The starting design is a 115-residue nanobody modelled against an aldehyde-activating protein from Rhizobium, with all three CDRs resting on a surface of strands and loops.

Target sequence: MTRLATCCCGELSATTNGPPAMVALCNCRSCQRRTGSAFGVAVLFNSENVQCAGEAKGYTRAGDSGHDVTFNFCPGCGTTVYWMPDAYPGFTAVGLGCFEDPSGLEPETVVYGRLQHPWVKLQAG

Starting nanobody: QLQLVESGGGLVQAGGSMRLSCAASRNIEKWFVGWHRQAPGKQRELVAKILRQFGYYADSVKGRFTISRDNTKNTVYLQMNSLKVEDTAVYYCAALEISTQEDYWGQGTQVTVSS

The predicted pose of the binder on its target:
Amino acid sequence: MTRLATCCCGELSATTNGPPAMVALCNCRSCQRRTGSAFGVAVLFNSENVQCAGEAKGYTRAGDSGHDVTFNFCPGCGTTVYWMPDAYPGFTAVGLGCFEDPSGLEPETVVYGRLQHPWVKLQAG
Amino acid sequence: QLQLVESGGGLVQAGGSMRLSCAASRNIEKWFVGWHRQAPGKQRELVAKILRQFGYYADSVKGRFTISRDNTKNTVYLQMNSLKVEDTAVYYCAALEISTQEDYWGQGTQVTVSS
Repeated sequence: MTRLATCCCGELSATTNGPPAMVALCNCRSCQRRTGSAFGVAVLFNSENVQCAGEAKGYTRAGDSGHDVTFNFCPGCGTTVYWMPDAYPGFTAVGLGCFEDPSGLEPETVVYGRLQHPWVKLQAG
Repeated sequence: QLQLVESGGGLVQAGGSMRLSCAASRNIEKWFVGWHRQAPGKQRELVAKILRQFGYYADSVKGRFTISRDNTKNTVYLQMNSLKVEDTAVYYCAALEISTQEDYWGQGTQVTVSS
């Protein structure tokens, strides 16, 4: 199965092939700031199954444990579409909200659950 | 909290094969689990990692080593074929709990490849 993820203006894209390795909902503060939302949702693929197109600008989040992340965002509209976390070598994450058709990409893992806002109620399965 | 116990190391002749096991004290199905190694006088280096059924390999071992898992036994394996003297090292199992981003390490098992 091939899926298309794009930024808001369409100039930056990621095409994915096959199933994701994991779909993770992350409550960390970095993910909240990056999205401007209550949490972020990352769809993780083997990098061999992701092909990116268009101009991207990078922003590297400094890590103090050797786990840096460089986010690739559209310089025109600001949408972060994909990133390659150093903690997951060989994998590329794609923002769930960037997919044209996100059906079947429901989160299966909640990361940093202790930081979940109390007014957020997540429905499992 | 999580205990990782490596086994299967030892002495083997160059060209031979060996399988390492890493038994976890609890379910690690959703964990990012793998193997690192440290040769004498060298820095620890990544060998292979597995998430679900998706494996990743360092270039130096690609094609010779295979990482796999048996979730019913909470165990991750490293099959090492076509071994070289350069593969001599202490091999460590490491697991990253994705939900907490915490790393756990085993105590290591020695692999010695003789010519």

The structures and all effects on binding are computed, not measured, and reflect how a structure prediction model judges the interface. Numbering is sequential along each chain rather than by an antibody scheme, and residues are the nanobody's unless marked as the target's.

Phe32, Leu46, Tyr56 and Leu96 gather around target Ala87 to Phe91, while Leu51, Phe54 and Ile98 bridge that stretch and target Ala21 or Met22. Lys30 hydrogen-bonds to the backbone of target Glu108, and Arg52 forms a salt bridge with its side chain. In CDR3, Ser99 and Gln101 meet target Tyr112. Each step is compared with the reference, the best design so far.

Step 1 makes Phe32→Tyr + Asp103→Ser, and predicted affinity decreases. In the reference, Phe32 lies against target Ala87, Tyr88, Pro89 and Phe91, while Asp103 only grazes target His67. The variant cannot be placed reliably. An added hydroxyl may suit this largely nonpolar patch poorly, but either change could be responsible.

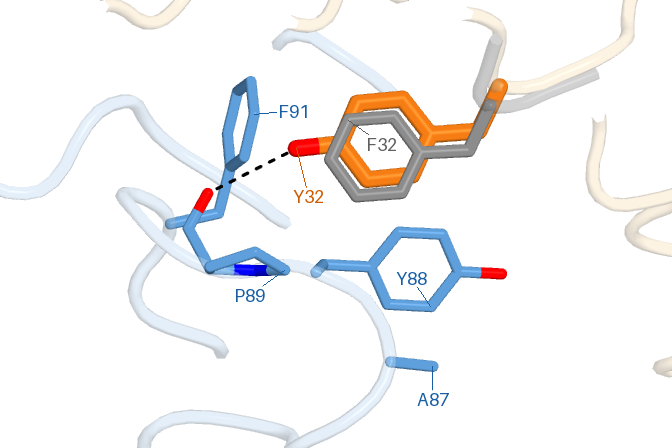
Phe32→Tyr beside target Ala87, Tyr88, Pro89 and Phe91, with the old side chain gray, the new one orange and target residues blue. Only one of the repeated predictions is pictured each time, with dashes for its possible hydrogen bonds; the text goes by what most predictions agree on, which may be fewer bonds.

Step 2, Ser99→Val + Thr100→Ile, ranks far worse. Ser99 shares a backbone-to-backbone hydrogen bond with target Tyr112, which Thr100 hardly reaches. A branched side chain might obstruct that close approach, although there is no dependable pose to confirm it.

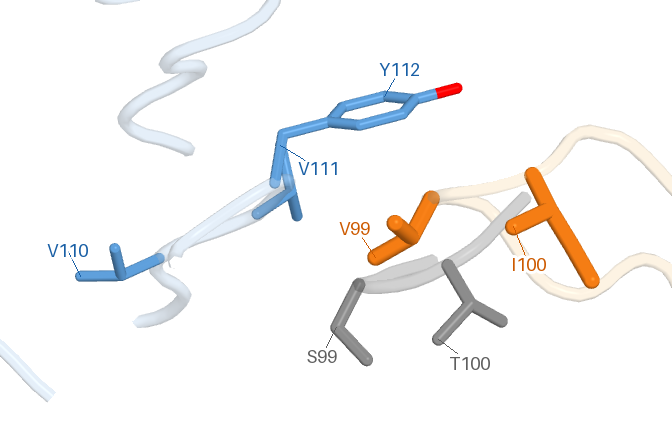
Ser99→Val + Thr100→Ile near target Val110, Val111 and Tyr112.

In step 3, Ser99→Leu alone is predicted to diminish binding sharply. The binding geometry is again uncertain, but the loss now traces to position 99. There may be little room for a larger, nonpolar side chain where the backbones meet.

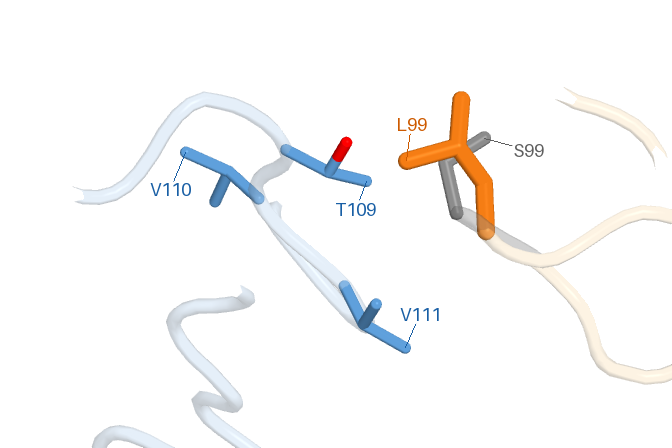
Ser99→Leu beside target Thr109, Val110 and Val111.

Step 4 introduces Phe54→Glu, and predicted affinity is essentially unchanged. Glutamate rests on target Ala21 and Phe91 as phenylalanine does, suggesting that the aromatic ring is dispensable. The starting design remains the reference.

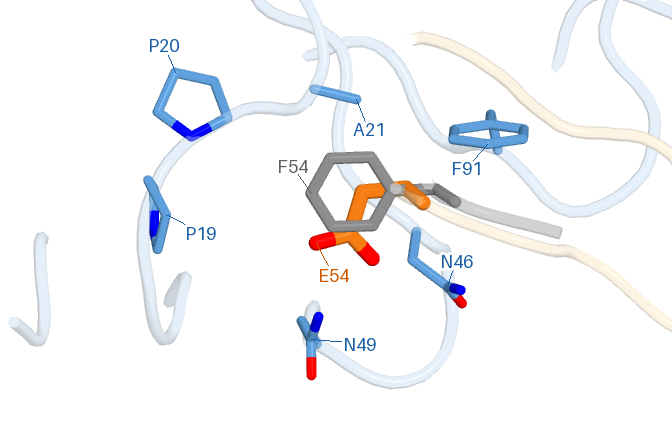
Phe54→Glu with target Pro19, Pro20, Ala21, Asn46, Asn49 and Phe91.

For step 5, Phe32→Leu + Leu96→Val, the predicted effect is strongly negative. Both original residues touch target Tyr88, and both replacements are smaller. They may leave its ring poorly covered, but the modelled complex is too uncertain to tell.

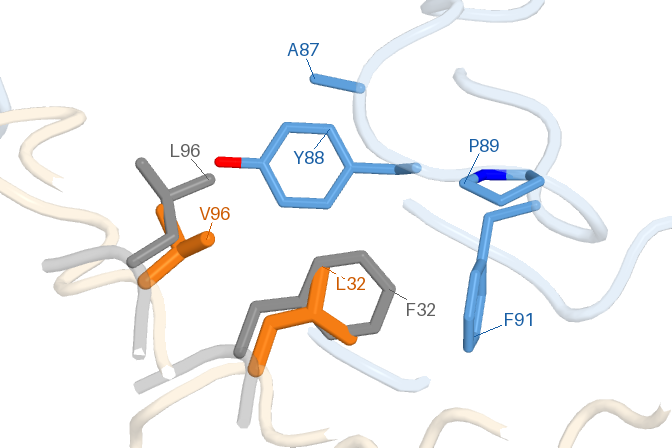
Phe32→Leu + Leu96→Val around target Ala87, Tyr88, Pro89 and Phe91.

Step 6 combines Leu51→Arg + Leu96→Phe and ranks far worse. Leu51 sits among target Ala21, Met22 and Phe91, a nonpolar setting that probably disfavors a charge. Phenylalanine at 96 could also crowd target Tyr88. No trustworthy pose emerges to support either explanation.

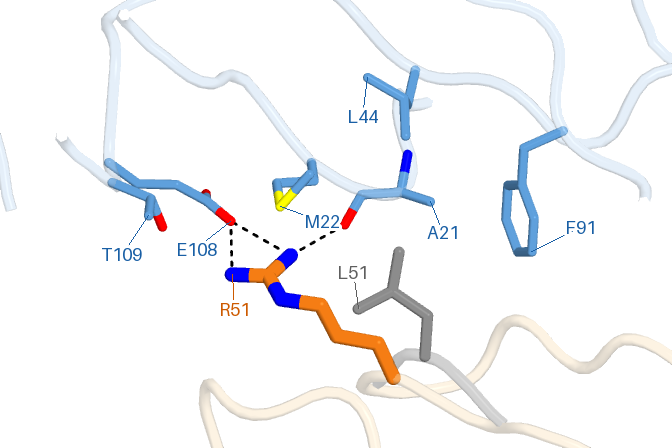
Leu51→Arg among target Ala21, Met22, Leu44, Phe91, Glu108 and Thr109.

With Gln101→Glu in step 7, predicted affinity increases. Glutamine hydrogen-bonds to target Tyr88 and leans on target Tyr112, whereas glutamate keeps that packing and moves its hydrogen bond to target Tyr112. A carboxylate is a strong acceptor of nearly the same shape as the amide, which may suit this tyrosine-lined site. The variant becomes the reference.

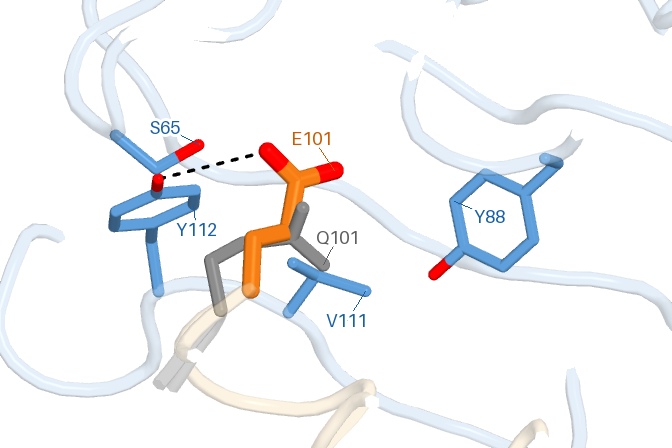
Gln101→Glu with target Ser65, Tyr88, Val111 and Tyr112.

Step 8, Phe54→Met + Tyr56→Val, is predicted to boost binding. In the current reference, Phe54 touches target Pro19, Pro20, Ala21 and Phe91, and methionine exchanges the prolines for target Asn46. Valine keeps target Gly90 and trades target Pro89 for Phe91. Meanwhile, Leu51 gains contact with target Tyr88 and Ile98 loses it. The slimmer side chains may fit better around target Phe91, and both are carried forward.

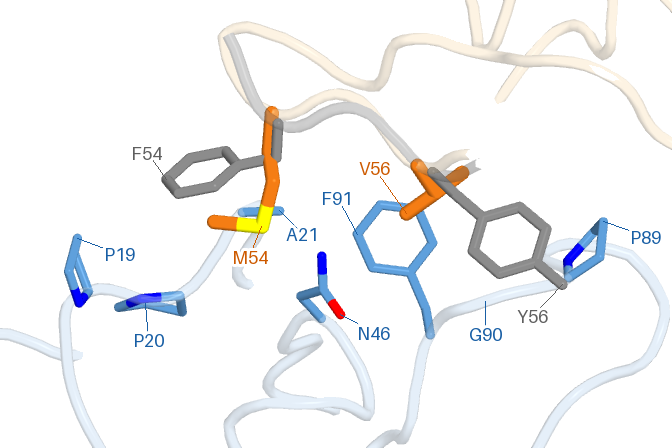
Phe54→Met + Tyr56→Val near target Pro19 to Ala21, Asn46 and Pro89 to Phe91.

Step 9 makes Trp31→Asp + Thr100→Ile and ranks better. Neither residue at 31 touches the target consistently, and position 100 has a backbone hydrogen bond to target Tyr112 before and after, so their own contacts do not explain the gain. Nearby, Ile98 regains target Tyr88 and Glu101 reaches target Val111. Both changes join the reference.

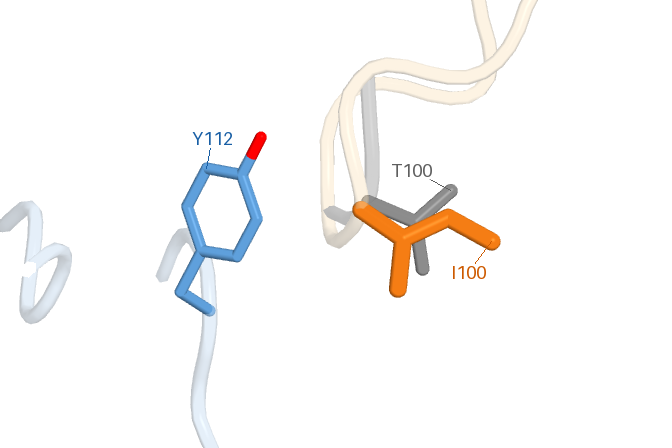
Thr100→Ile beside target Tyr112.

For step 10, Phe32→Met + Lys49→Ile + Asp103→Tyr, the predicted effect is positive. Met32 retains only target Tyr88, while Ile49, replacing a lysine with no lasting contact, takes over target Pro89 and Phe91. Asp103 hydrogen-bonds to target His67 in the reference; tyrosine instead lies against target His67 and Ala87 and bonds to the latter's backbone. Glu101 adds a hydrogen bond to target Tyr88, Leu51 leaves that ring, and Arg52 settles against target Ala21. Broader nonpolar coverage plausibly helps, though no change is isolated. All three are kept.

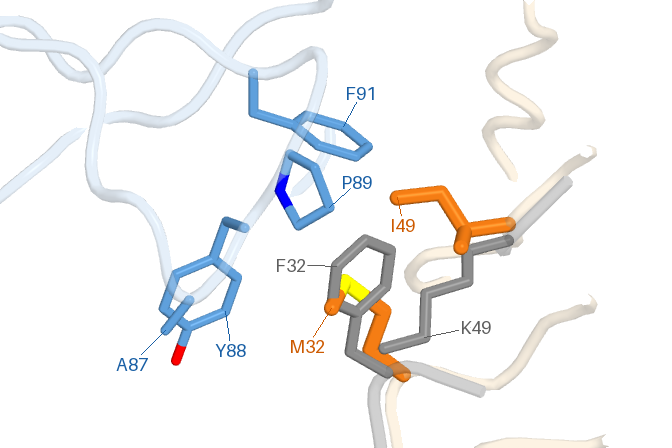
Phe32→Met + Lys49→Ile with target Ala87, Tyr88, Pro89 and Phe91.

In step 11, Ile98→Trp + Glu101→Trp, predicted affinity decreases steeply. Position 98 moves from target Met22 to target Thr109 and Val110. Trp101 touches target Tyr88 but lacks glutamate's hydrogen bonds to it and to target Tyr112, and Tyr103 loses its packing against target Ala87. The large rings seem unable to preserve the fit of CDR3.

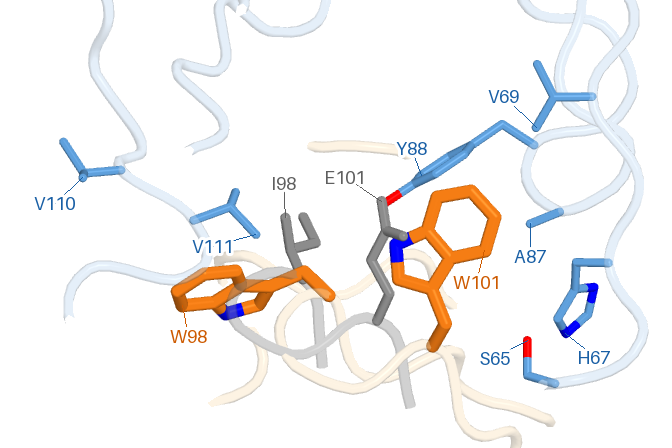
Ile98→Trp + Glu101→Trp near target His67, Ala87, Tyr88, Val110 and Val111.

Step 12, Val56→Tyr + Tyr103→Asp, restores two starting residues and ranks worse. Tyr56 reaches target Pro89 in place of target Asn46. Asp103 hydrogen-bonds to target His67 but gives up target Ala87. Glu101 also loses its bond to target Tyr88, and Arg52 its packing against target Ala21. This reverses several gains of step 10, consistent with a useful role for Tyr103.

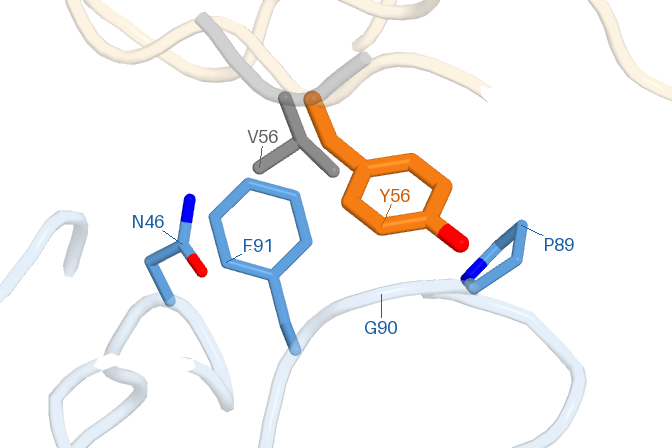
Val56→Tyr beside target Asn46, Pro89, Gly90 and Phe91.

Step 13 applies Ser99→Leu to the current reference, and the predicted effect is strongly negative. Leucine only skims target Thr109 to Tyr112. The backbone hydrogen bonds from positions 99 and 100 to target Tyr112 disappear, as does the bond from Glu101 to target Tyr88. Extra bulk probably pushes the loop away, which would also account for steps 2 and 3.

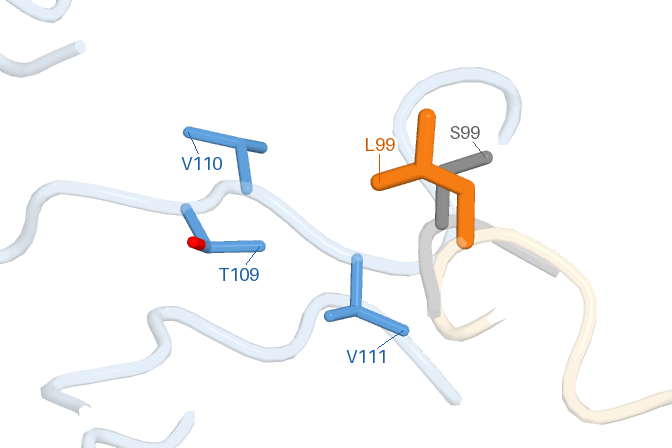
Ser99→Leu alongside target Thr109, Val110 and Val111.

Step 14, Ser99→Gly + Tyr103→His, is predicted to diminish binding. Glycine keeps a backbone hydrogen bond to target Tyr112, but Ile100 loses its own, and Glu101 no longer rests on target Val111 and Tyr112. His103 merely brushes target His67 and misses target Ala87. A looser loop, a shorter ring or both may be responsible.

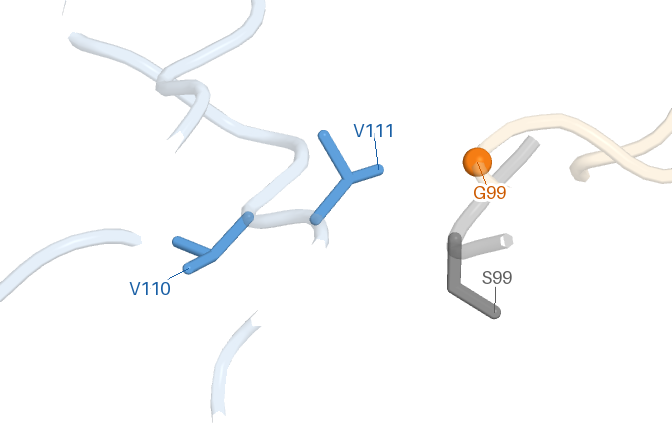
Ser99→Gly near target Val110 and Val111.

Step 15 pairs Leu51→Lys + Ile100→Trp, and predicted affinity decreases greatly. In the reference, Leu51 covers target Ala21, Met22 and Phe91, and the Ile100 backbone bonds to target Tyr112. The variant finds no reliable placement. As in step 6, a charge at 51 is a likely cause, but it again arrives with a bulky second change.

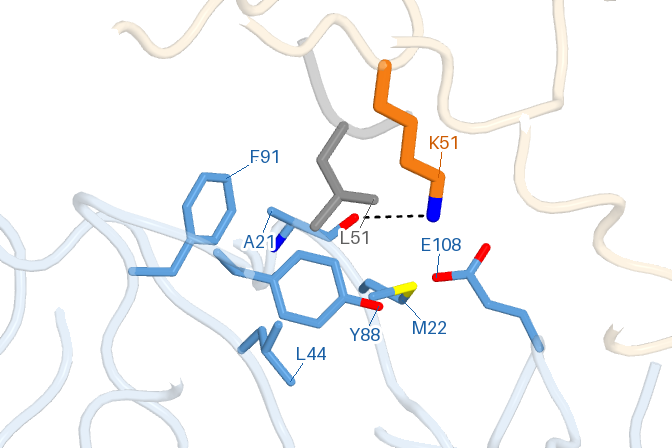
Leu51→Lys among target Ala21, Met22, Leu44, Tyr88, Phe91 and Glu108.

In step 16, Leu96→Val + Ile98→Phe ranks far worse. Valine still touches target Tyr88, while Phe98 leaves target Met22 for target Ala24, Tyr88 and Val111. Ser99 loses its backbone bond to target Tyr112, and Glu101 loses target Tyr88 and Val111. As with tryptophan, an aromatic ring at 98 may displace the loop, although Val96, also present in step 5, could contribute.

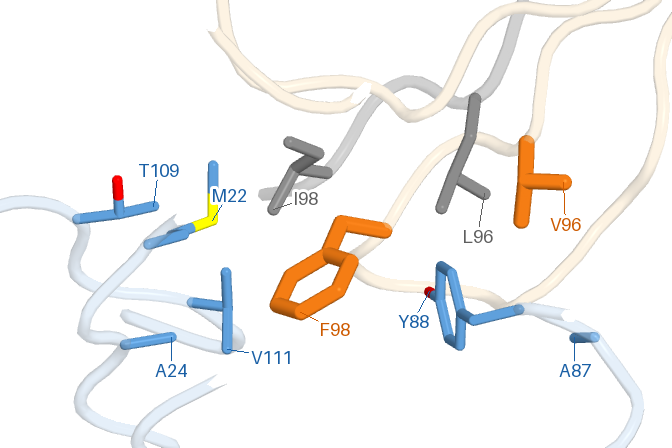
Leu96→Val + Ile98→Phe with target Met22, Ala24, Tyr88 and Val111.

Step 17, Ile49→Lys + Val56→Tyr, is predicted to diminish binding severely. Lysine keeps target Phe91 but replaces packing against target Pro89 with a hydrogen bond to its backbone. Tyr56 lacks valine's contact with target Asn46, and Arg52 stops resting on target Ala21 and Met22. The new bond may not repay the cost of placing a charge on a nonpolar patch.

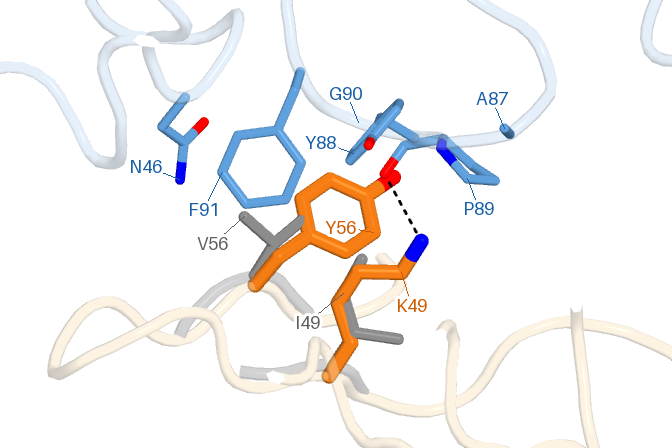
Ile49→Lys + Val56→Tyr near target Asn46 and Ala87 to Phe91.

For step 18, Arg52→Lys + Met54→Phe, the predicted effect is negative. Lysine preserves the salt bridge to target Glu108, but hydrogen-bonds to the backbone of target Ala21 instead of to target Thr109. Both it and Leu51 lose target Met22, and Phe54 exchanges target Asn46 for Pro19 and Pro20. Arginine's broader end group may offer more here than charge alone.

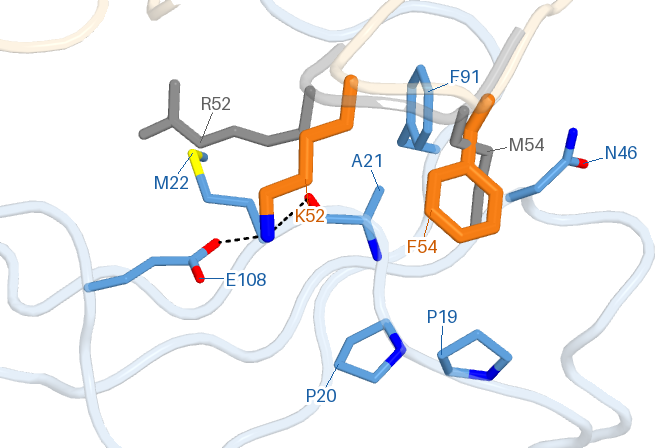
Arg52→Lys + Met54→Phe with target Pro19 to Met22, Asn46, Phe91 and Glu108.

Step 19 makes Met54→Phe + Glu101→Gln + Tyr103→Glu, and predicted affinity decreases. Phe54 loses target Asn46, Gln101 lacks the hydrogen bond to target Tyr112, and Glu103 bonds to target His67 without reaching target Ala87. Leu51 and Arg52 also part from target Met22. The result agrees with the preference for Glu101 in step 7, though any of the changes may contribute.

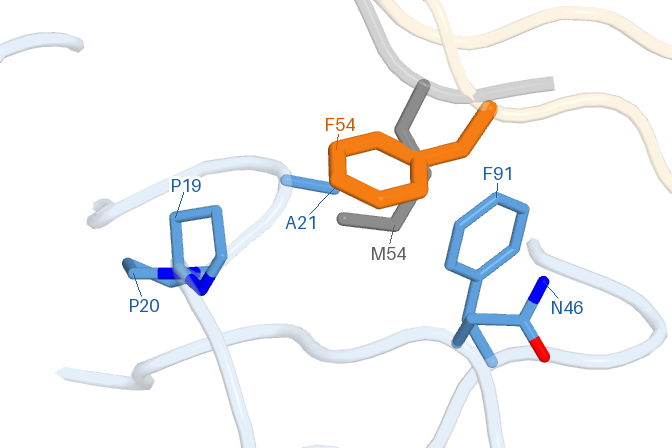
Met54→Phe beside target Pro19, Pro20, Ala21, Asn46 and Phe91.

The best design overall is the reference from step 10, which ranks far better than the start and has a confidently predicted interface. It carries Trp31→Asp + Phe32→Met + Lys49→Ile + Phe54→Met + Tyr56→Val + Thr100→Ile + Gln101→Glu + Asp103→Tyr.

Final nanobody: QLQLVESGGGLVQAGGSMRLSCAASRNIEKDMVGWHRQAPGKQRELVAIILRQMGVYADSVKGRFTISRDNTKNTVYLQMNSLKVEDTAVYYCAALEISIEEYYWGQGTQVTVSS

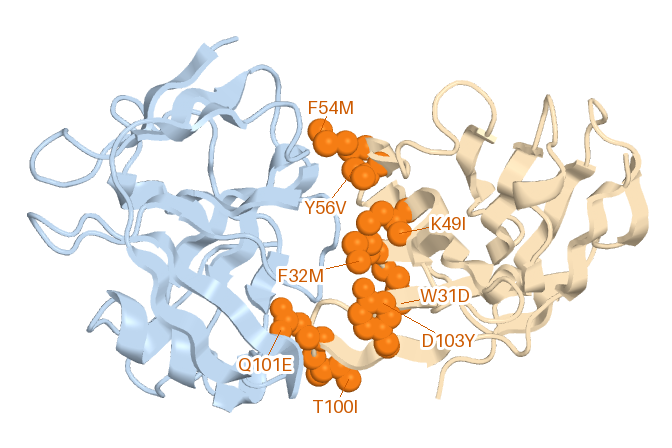
The final complex, with the target pale blue, the nanobody pale orange and side chains that differ from the start as orange spheres.

Against this target, the predictions favor medium-sized nonpolar side chains over the patch formed by target Ala21, Met22 and Tyr88 to Phe91. Met32, Ile49, Leu51, Met54, Val56, Leu96 and Ile98 provide this cover, with framework Leu46 beside them, although position 54 also tolerates glutamate. Around the patch, they favor arginine at 52 for target Glu108 and Thr109, and tyrosine at 103 to span target His67 and Ala87. Framework Lys62 forms a salt bridge with target Glu48, which also lies near the like-charged Asp59; neither nanobody position is tested.

Along CDR3, the predictions favor backbone hydrogen bonds from positions 99 and 100 to target Tyr112, with a small serine at 99 and a glutamate at 101 that bonds to target Tyr88 and Tyr112. The preferences for Glu101 over glutamine and Ser99 over leucine are the best supported, because single changes isolate them. They point above all to avoiding bulk at 99. On the less direct evidence of combined changes, the predictions also disfavor positive charge at 49 or 51, aromatic rings at 98 and a return to tyrosine at 56.